Designing a minibinder against an LprI-like domain

How does a helical binder grip a surface made largely of amides, charged side chains and exposed backbone? Water already satisfies such groups, so a binder that covers them must supply well-placed partners of its own. That is the problem at this site on a lysozyme inhibitor LprI-like N-terminal domain-containing protein from Pseudomonadaceae.

The target sequence is: MNMSPRMALLTLAWALCGASQARGAESEIEGCFNLSNDQVVACIEPLHQRSEDELNATVQGIRARLKVDLQLFDAAQRAWLEFRSRECAVQSITARGYRDPERQEVLLLKACQVELNNARIQGLKRLQLYCDNCLH

The starting binder, 69 residues with two helices facing the target, is: MSETEEERRERLRRNYEDRLEDNEEYIEELEERRASSGSGGSVDEVSEKLEEAYAAYNFLKRRFDRKFA

The two are predicted to dock like this:
């Protein structure tokens, strides 16, 4: 796959701003995987915890503002959580080819969850319903 | 002084190359194990691990090429 340098710069038209941000978060996780095996977990774990905390705070902030449409939002969030689980299981398939596949699977799952959490957080933050009467 | 962007990119490239090399070494170990084994179930197990190891290497290599080629 040969991508032009213009597409790799800030020509985010094909990747959108969200894709560029996901690429940046992926770079932090990739840095973790380049450390020694003893250090990878300590590198990934705080990134993962931070993404989980921010996702939960974002979700709870939206839930606190919704009154009538809470069930609709909760259903969407449940569906997204199921998507995250299935997608990250797929993204971790290559763990089988590693020397310690169980450890590699945990690391790949957490890396995938960080990327998806960050994308979901940005999408939820853009979900400013723009209608104060819709939120309470 | 802090790392320049070019220095950071080169460090990440080397780290990625080291991971590829580790996977290659694992494949070589499996191939040696398969070559020294007789017939039987242990050959089948090693062959399955080898297939999976090649798949992992190829996936990692494509990602490396996308980032640094």

Every structure and every effect on binding here comes from a computer model, and none is measured. Each step makes a change in the parent, meaning the best design up to that point.

Q: Binder Y26, on helix 1, lies against target Y98 and R99. What does Y26L do?

A: Computed binding goes down, and the model cannot place the variant with confidence. Leucine is hydrophobic but has no flat ring, which may be what the target's tyrosine and arginine favor. The starting design remains the parent.

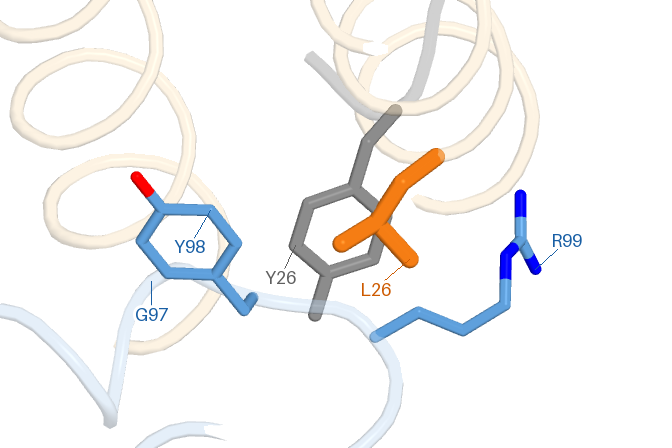
Y26L, with the old side chain in gray, the new one in orange, and target G97, Y98 and R99 in blue. Here and below, any dashes link polar atoms that lie close in one sampled model; the discussion ignores those that don't recur across predictions.

Q: Binder K67, on helix 2, touches target E30 and forms a salt bridge with it. How does K67L fare?

A: It is predicted to be neutral and is not kept. Leucine finds no lasting partner, the binder shifts, and its R19 trades a hydrogen bond to the backbone of target F33 for a salt bridge with target E30. That new pairing may offset the lost one.

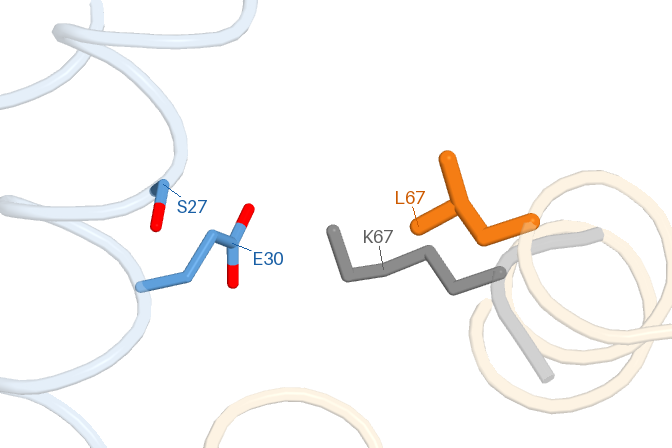
K67L with target S27 and E30.

Q: Binder A53, on helix 2, only grazes target G97. What follows from A53L?

A: The variant is a poorer predicted binder, with no reliable placement on the target. Glycine lets a helix come close, and leucine may be too bulky for that approach. Alanine stays.

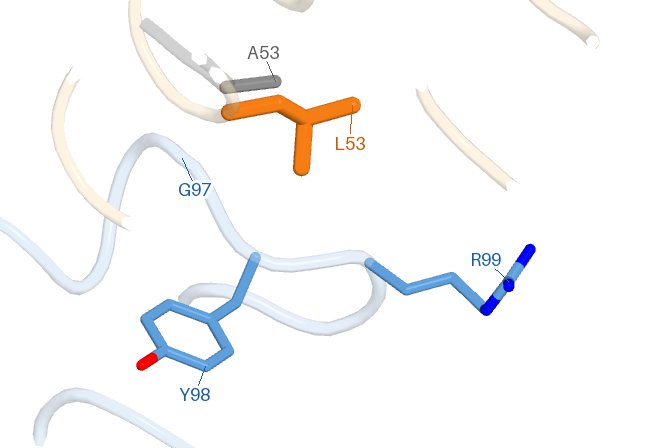
A53L with target G97, Y98 and R99.

Q: Binder R63, on helix 2, makes marginal contact with target E30. What is the effect of R63Q?

A: Computed binding is about the same, and the parent stands. The binder shifts position, and glutamine makes no consistent contact. The positive charge here probably contributes little.

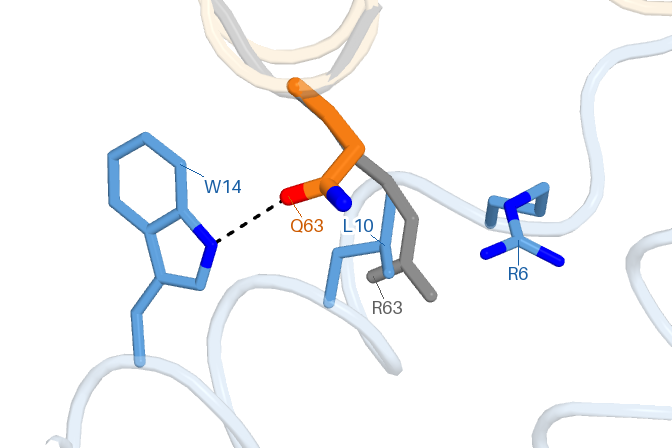
R63Q with target R6, L10 and W14, the parent overlaid on the variant's pose.

Q: Binder A53 sits just within reach of target G97. How does A53V compare with the parent?

A: It is predicted to be deleterious and is dropped. The model finds no convincing arrangement for the complex. Valine is a weaker helix former than alanine, but leucine suits helices and also loses ground, so added bulk is the likelier shared cause.

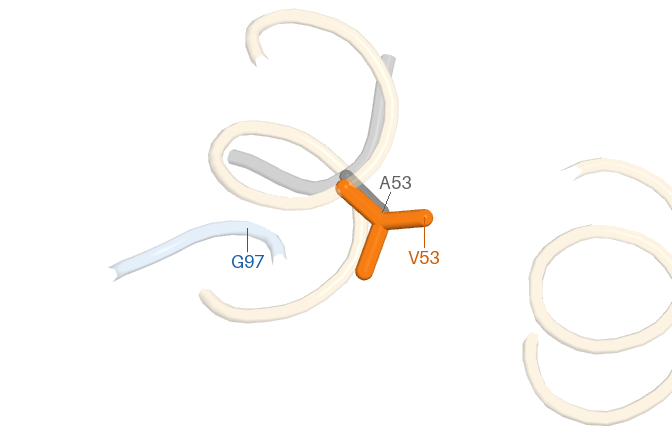
A53V with target G97.

Q: The ring of binder Y26 rests on target Y98 and R99. What happens with Y26D?

A: The design is less likely to bind, by the model, and its position on the target is uncertain. Aspartate could in principle pair with arginine, but that prospect apparently does not make up for losing a broad packing surface. Tyrosine stays.

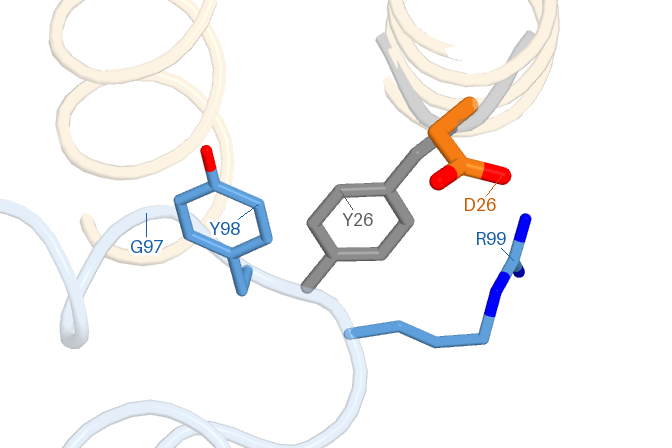
Y26D with target G97, Y98 and R99.

Q: Binder R63 lightly brushes target E30. What does R63G, which removes the side chain, do?

A: The change is predicted to be neutral and is not carried forward. Glycine has no steady partner, the binder moves, and its L60 comes against target Y98. With glutamine also tolerated, the arginine looks dispensable, although the shifts complicate both comparisons.

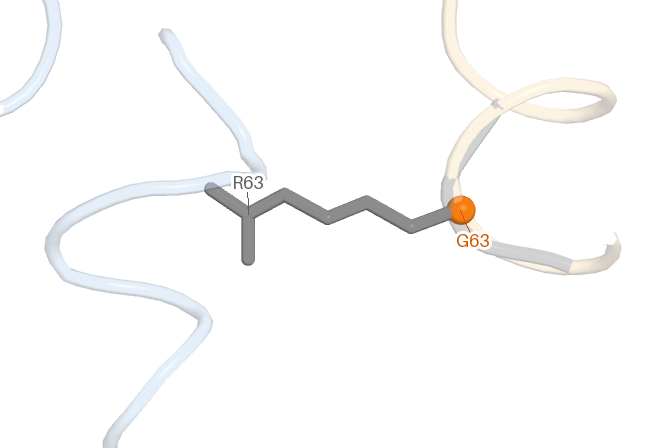
R63G on the binder, with no target residue close enough to draw.

Q: Y26Q puts a neutral amide where the binder's ring meets target Y98 and R99. What is the result?

A: It is predicted to destabilize the complex and is set aside. No trustworthy contacts can be read from the model. Glutamine can form hydrogen bonds, as tyrosine can, so that ability alone seems insufficient here.

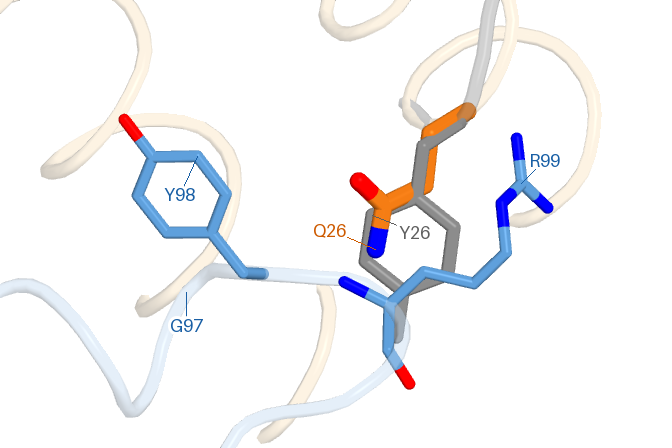
Y26Q with target G97, Y98 and R99.

Q: Y26K replaces the same ring, against target Y98 and R99, with a long, positively charged side chain. How does it fare?

A: Computed binding goes down, and the model settles on no clear binding mode. Repulsion from target R99 may contribute, but the missing aromatic ring is common to all the replacements so far. The parent is unchanged.

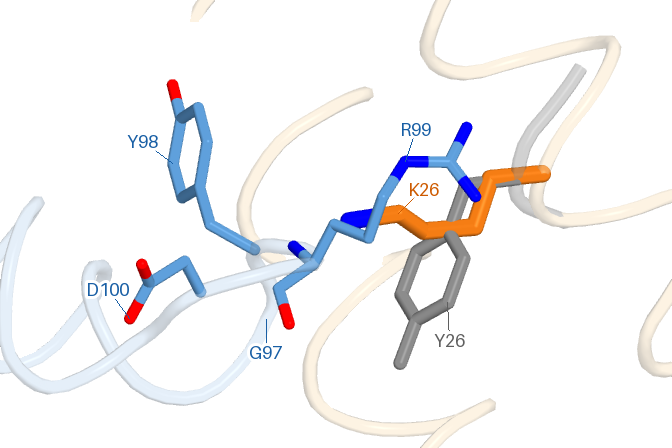
Y26K with target G97, Y98, R99 and D100.

Q: Binder N15, on helix 1, sits against target N34. What comes of N15D?

A: This is a poorer predicted binder, which the model cannot dock reliably, so asparagine stays. Aspartate has nearly the same shape but is charged, and its side chain cannot donate a hydrogen bond. Either difference could be responsible.

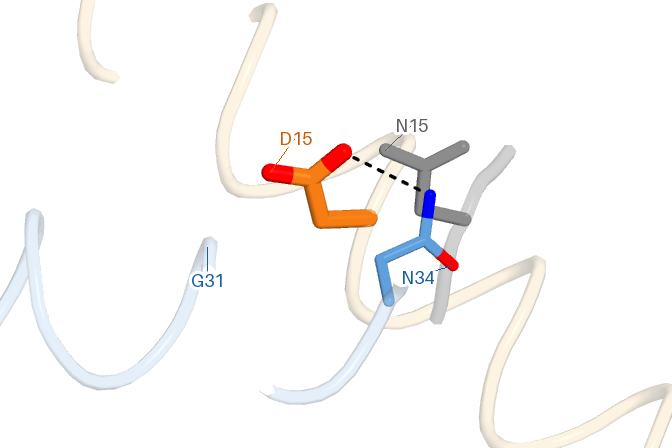
N15D with target G31 and N34.

Q: Binder Y16, on helix 1, only skims target E30 and N34. What does Y16H do?

A: Computed binding goes up sharply, and this variant becomes the parent. Histidine lies against target N34 and hydrogen bonds to it. On helix 2, binder L60 now meets target Y98, and binder K67 forms a salt bridge with target E26. The smaller, more polar ring probably suits the asparagine's amide and lets both helices seat better.

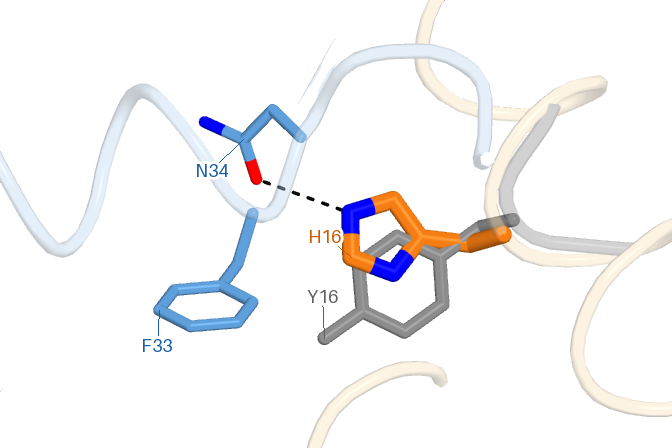
Y16H with target F33 and N34.

Q: Binder N23, on helix 1, hydrogen bonds to the backbone of target G97. What is the effect of N23Q?

A: The variant is a better predicted binder, so the parent now carries Y16H/N23Q. Glutamine keeps the bond to target G97, while binder R19 loses a hydrogen bond to target N37. These contacts do not explain the gain. The longer side chain may reach the backbone with less strain, and glutamine generally favors helices more than asparagine does.

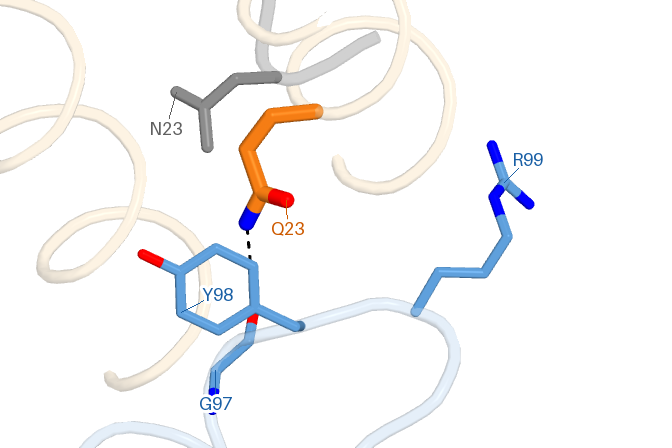
N23Q with target G97, Y98 and R99.

Q: Binder A56, on helix 2, is in contact with target G97 and Y98. How does A56L fare?

A: It is predicted to be strongly deleterious and is discarded. Leucine still touches both residues, and binder R19 regains its bond to target N37. However, binder D22 loses its salt bridge and backbone hydrogen bond with target R99, and binder L60 leaves target Y98. The larger side chain seems to wedge the binder away from this loop.

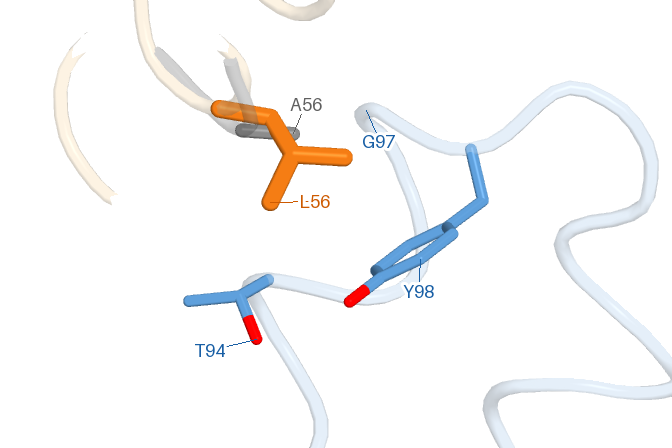
A56L with target T94, G97 and Y98.

Q: Binder L12, on helix 1, leans on target N34. What happens with L12I?

A: Computed binding holds roughly level, and leucine stays. Isoleucine also touches target N34. Binder H16 loses its packing against that residue, while binder R19 gains a hydrogen bond to target N37. Either isomer appears to provide adequate nonpolar cover.

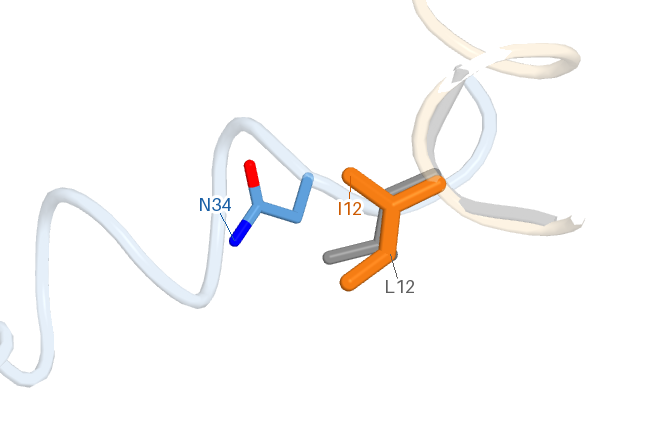
L12I with target N34.

Q: Binder F64, on helix 2, has no persistent contact with the target. What does F64Y do?

A: The design is about as likely to bind as the parent, by the model, and is not adopted. Tyrosine does not engage the target either, so its added hydroxyl presumably has nothing to offer the interface.

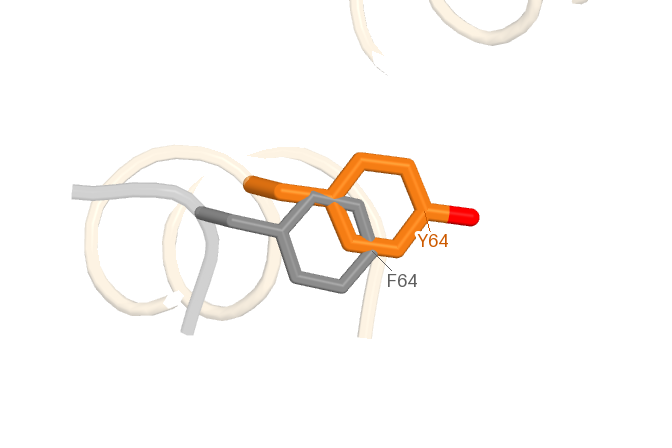
F64Y on the binder, with no target residue close enough to draw.

Q: In the current parent, binder Y26 still lies against target Y98 and R99. What follows from Y26W?

A: The change is predicted to be neutral, and tyrosine is retained. Tryptophan rests on the same residues, which supports the idea that this position needs an aromatic face. One caution is that the nonaromatic replacements were made in a different parent.

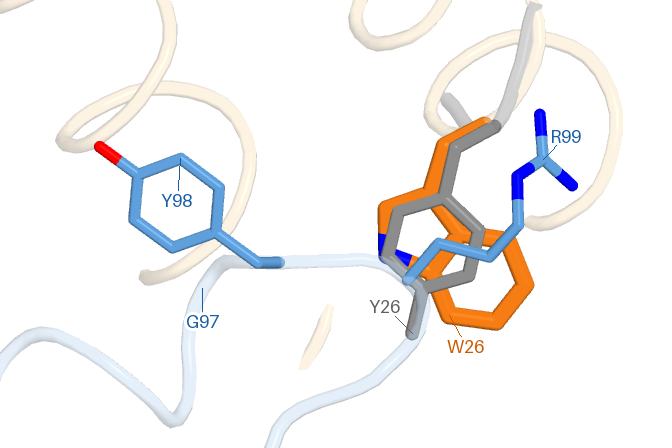
Y26W with target G97, Y98 and R99.

Q: Binder E52, on helix 2, lies alongside target R96. What does the charge reversal E52R do?

A: Computed binding is essentially unchanged, and glutamate stays. The new arginine still touches target R96, despite bringing like charges close together. This contact may depend more on side-chain packing than on charge, perhaps because water screens the charged ends.

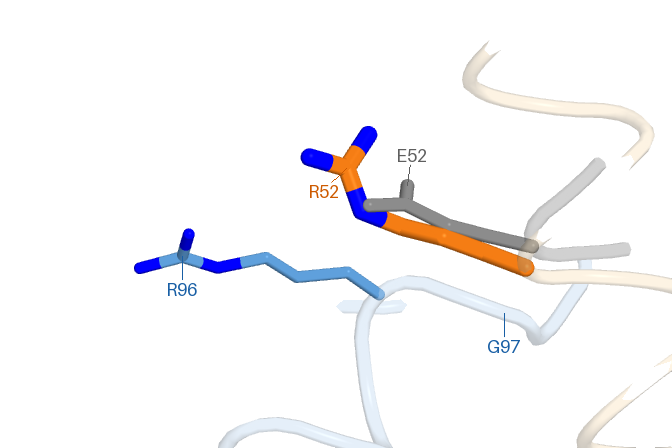
E52R with target R96 and G97.

Q: Binder E10, on helix 1, has no regular partner on the target. What is the effect of E10A?

A: It is predicted neither to stabilize nor to destabilize the complex appreciably, and the parent stands. Alanine likewise makes no lasting contact, and the helix probably accommodates either residue.

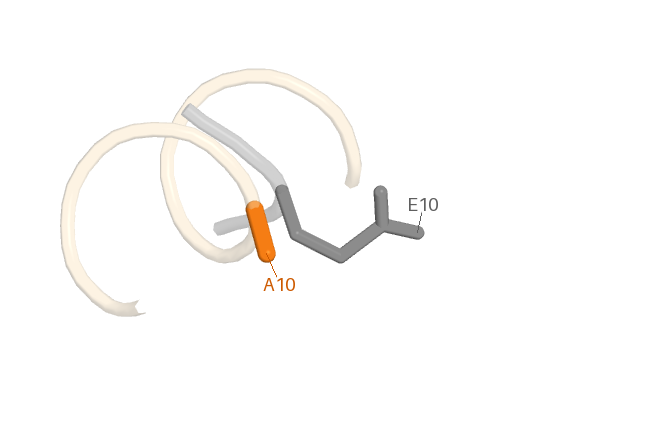
E10A on the binder, with no target residue close enough to draw.

The best design overall is Y16H/N23Q, a far better predicted binder than the start, with a confidently modelled interface. Its sequence is: MSETEEERRERLRRNHEDRLEDQEEYIEELEERRASSGSGGSVDEVSEKLEEAYAAYNFLKRRFDRKFA

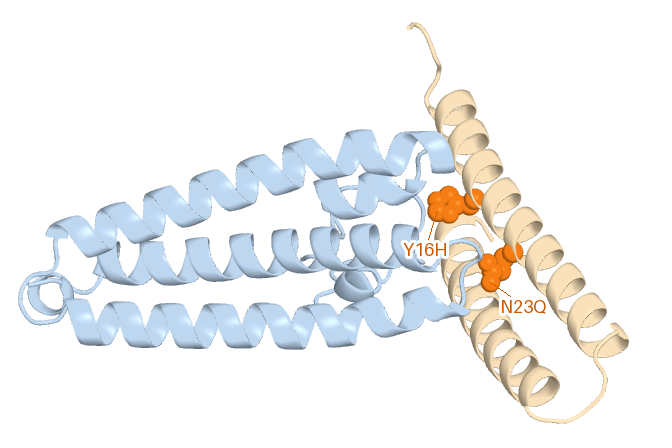
The whole final complex, with the target in pale blue, the binder in pale orange and the Y16H/N23Q side chains as orange spheres.

The predictions favor a binder that engages two patches of this target. At target F33 to S36, they favor well-fitted hydrogen-bonding groups on helix 1. Histidine at binder position 16, which bonds to target N34, does much better than tyrosine. Binder N15 bonds to the backbone of target N34 and touches target L35 and S36, while binder R19 bonds to the backbone of target F33 and L35. Leucine or isoleucine serves at binder position 12.

At target R96 to R99, the predictions favor an aromatic ring at binder position 26, glutamine at 23 to reach the backbone of target G97, and small alanines at binder positions 53 and 56. Binder D22 and E29 form salt bridges with target R99, and binder L60 rests on target Y98, although no step tests these residues or R19 directly.

The changes to avoid, by the model, are losing the ring at binder position 26, adding bulk at 53 or 56, and putting aspartate at 15. Binder positions 10, 52, 63, 64 and 67 tolerate the changes tried, with no predicted gain.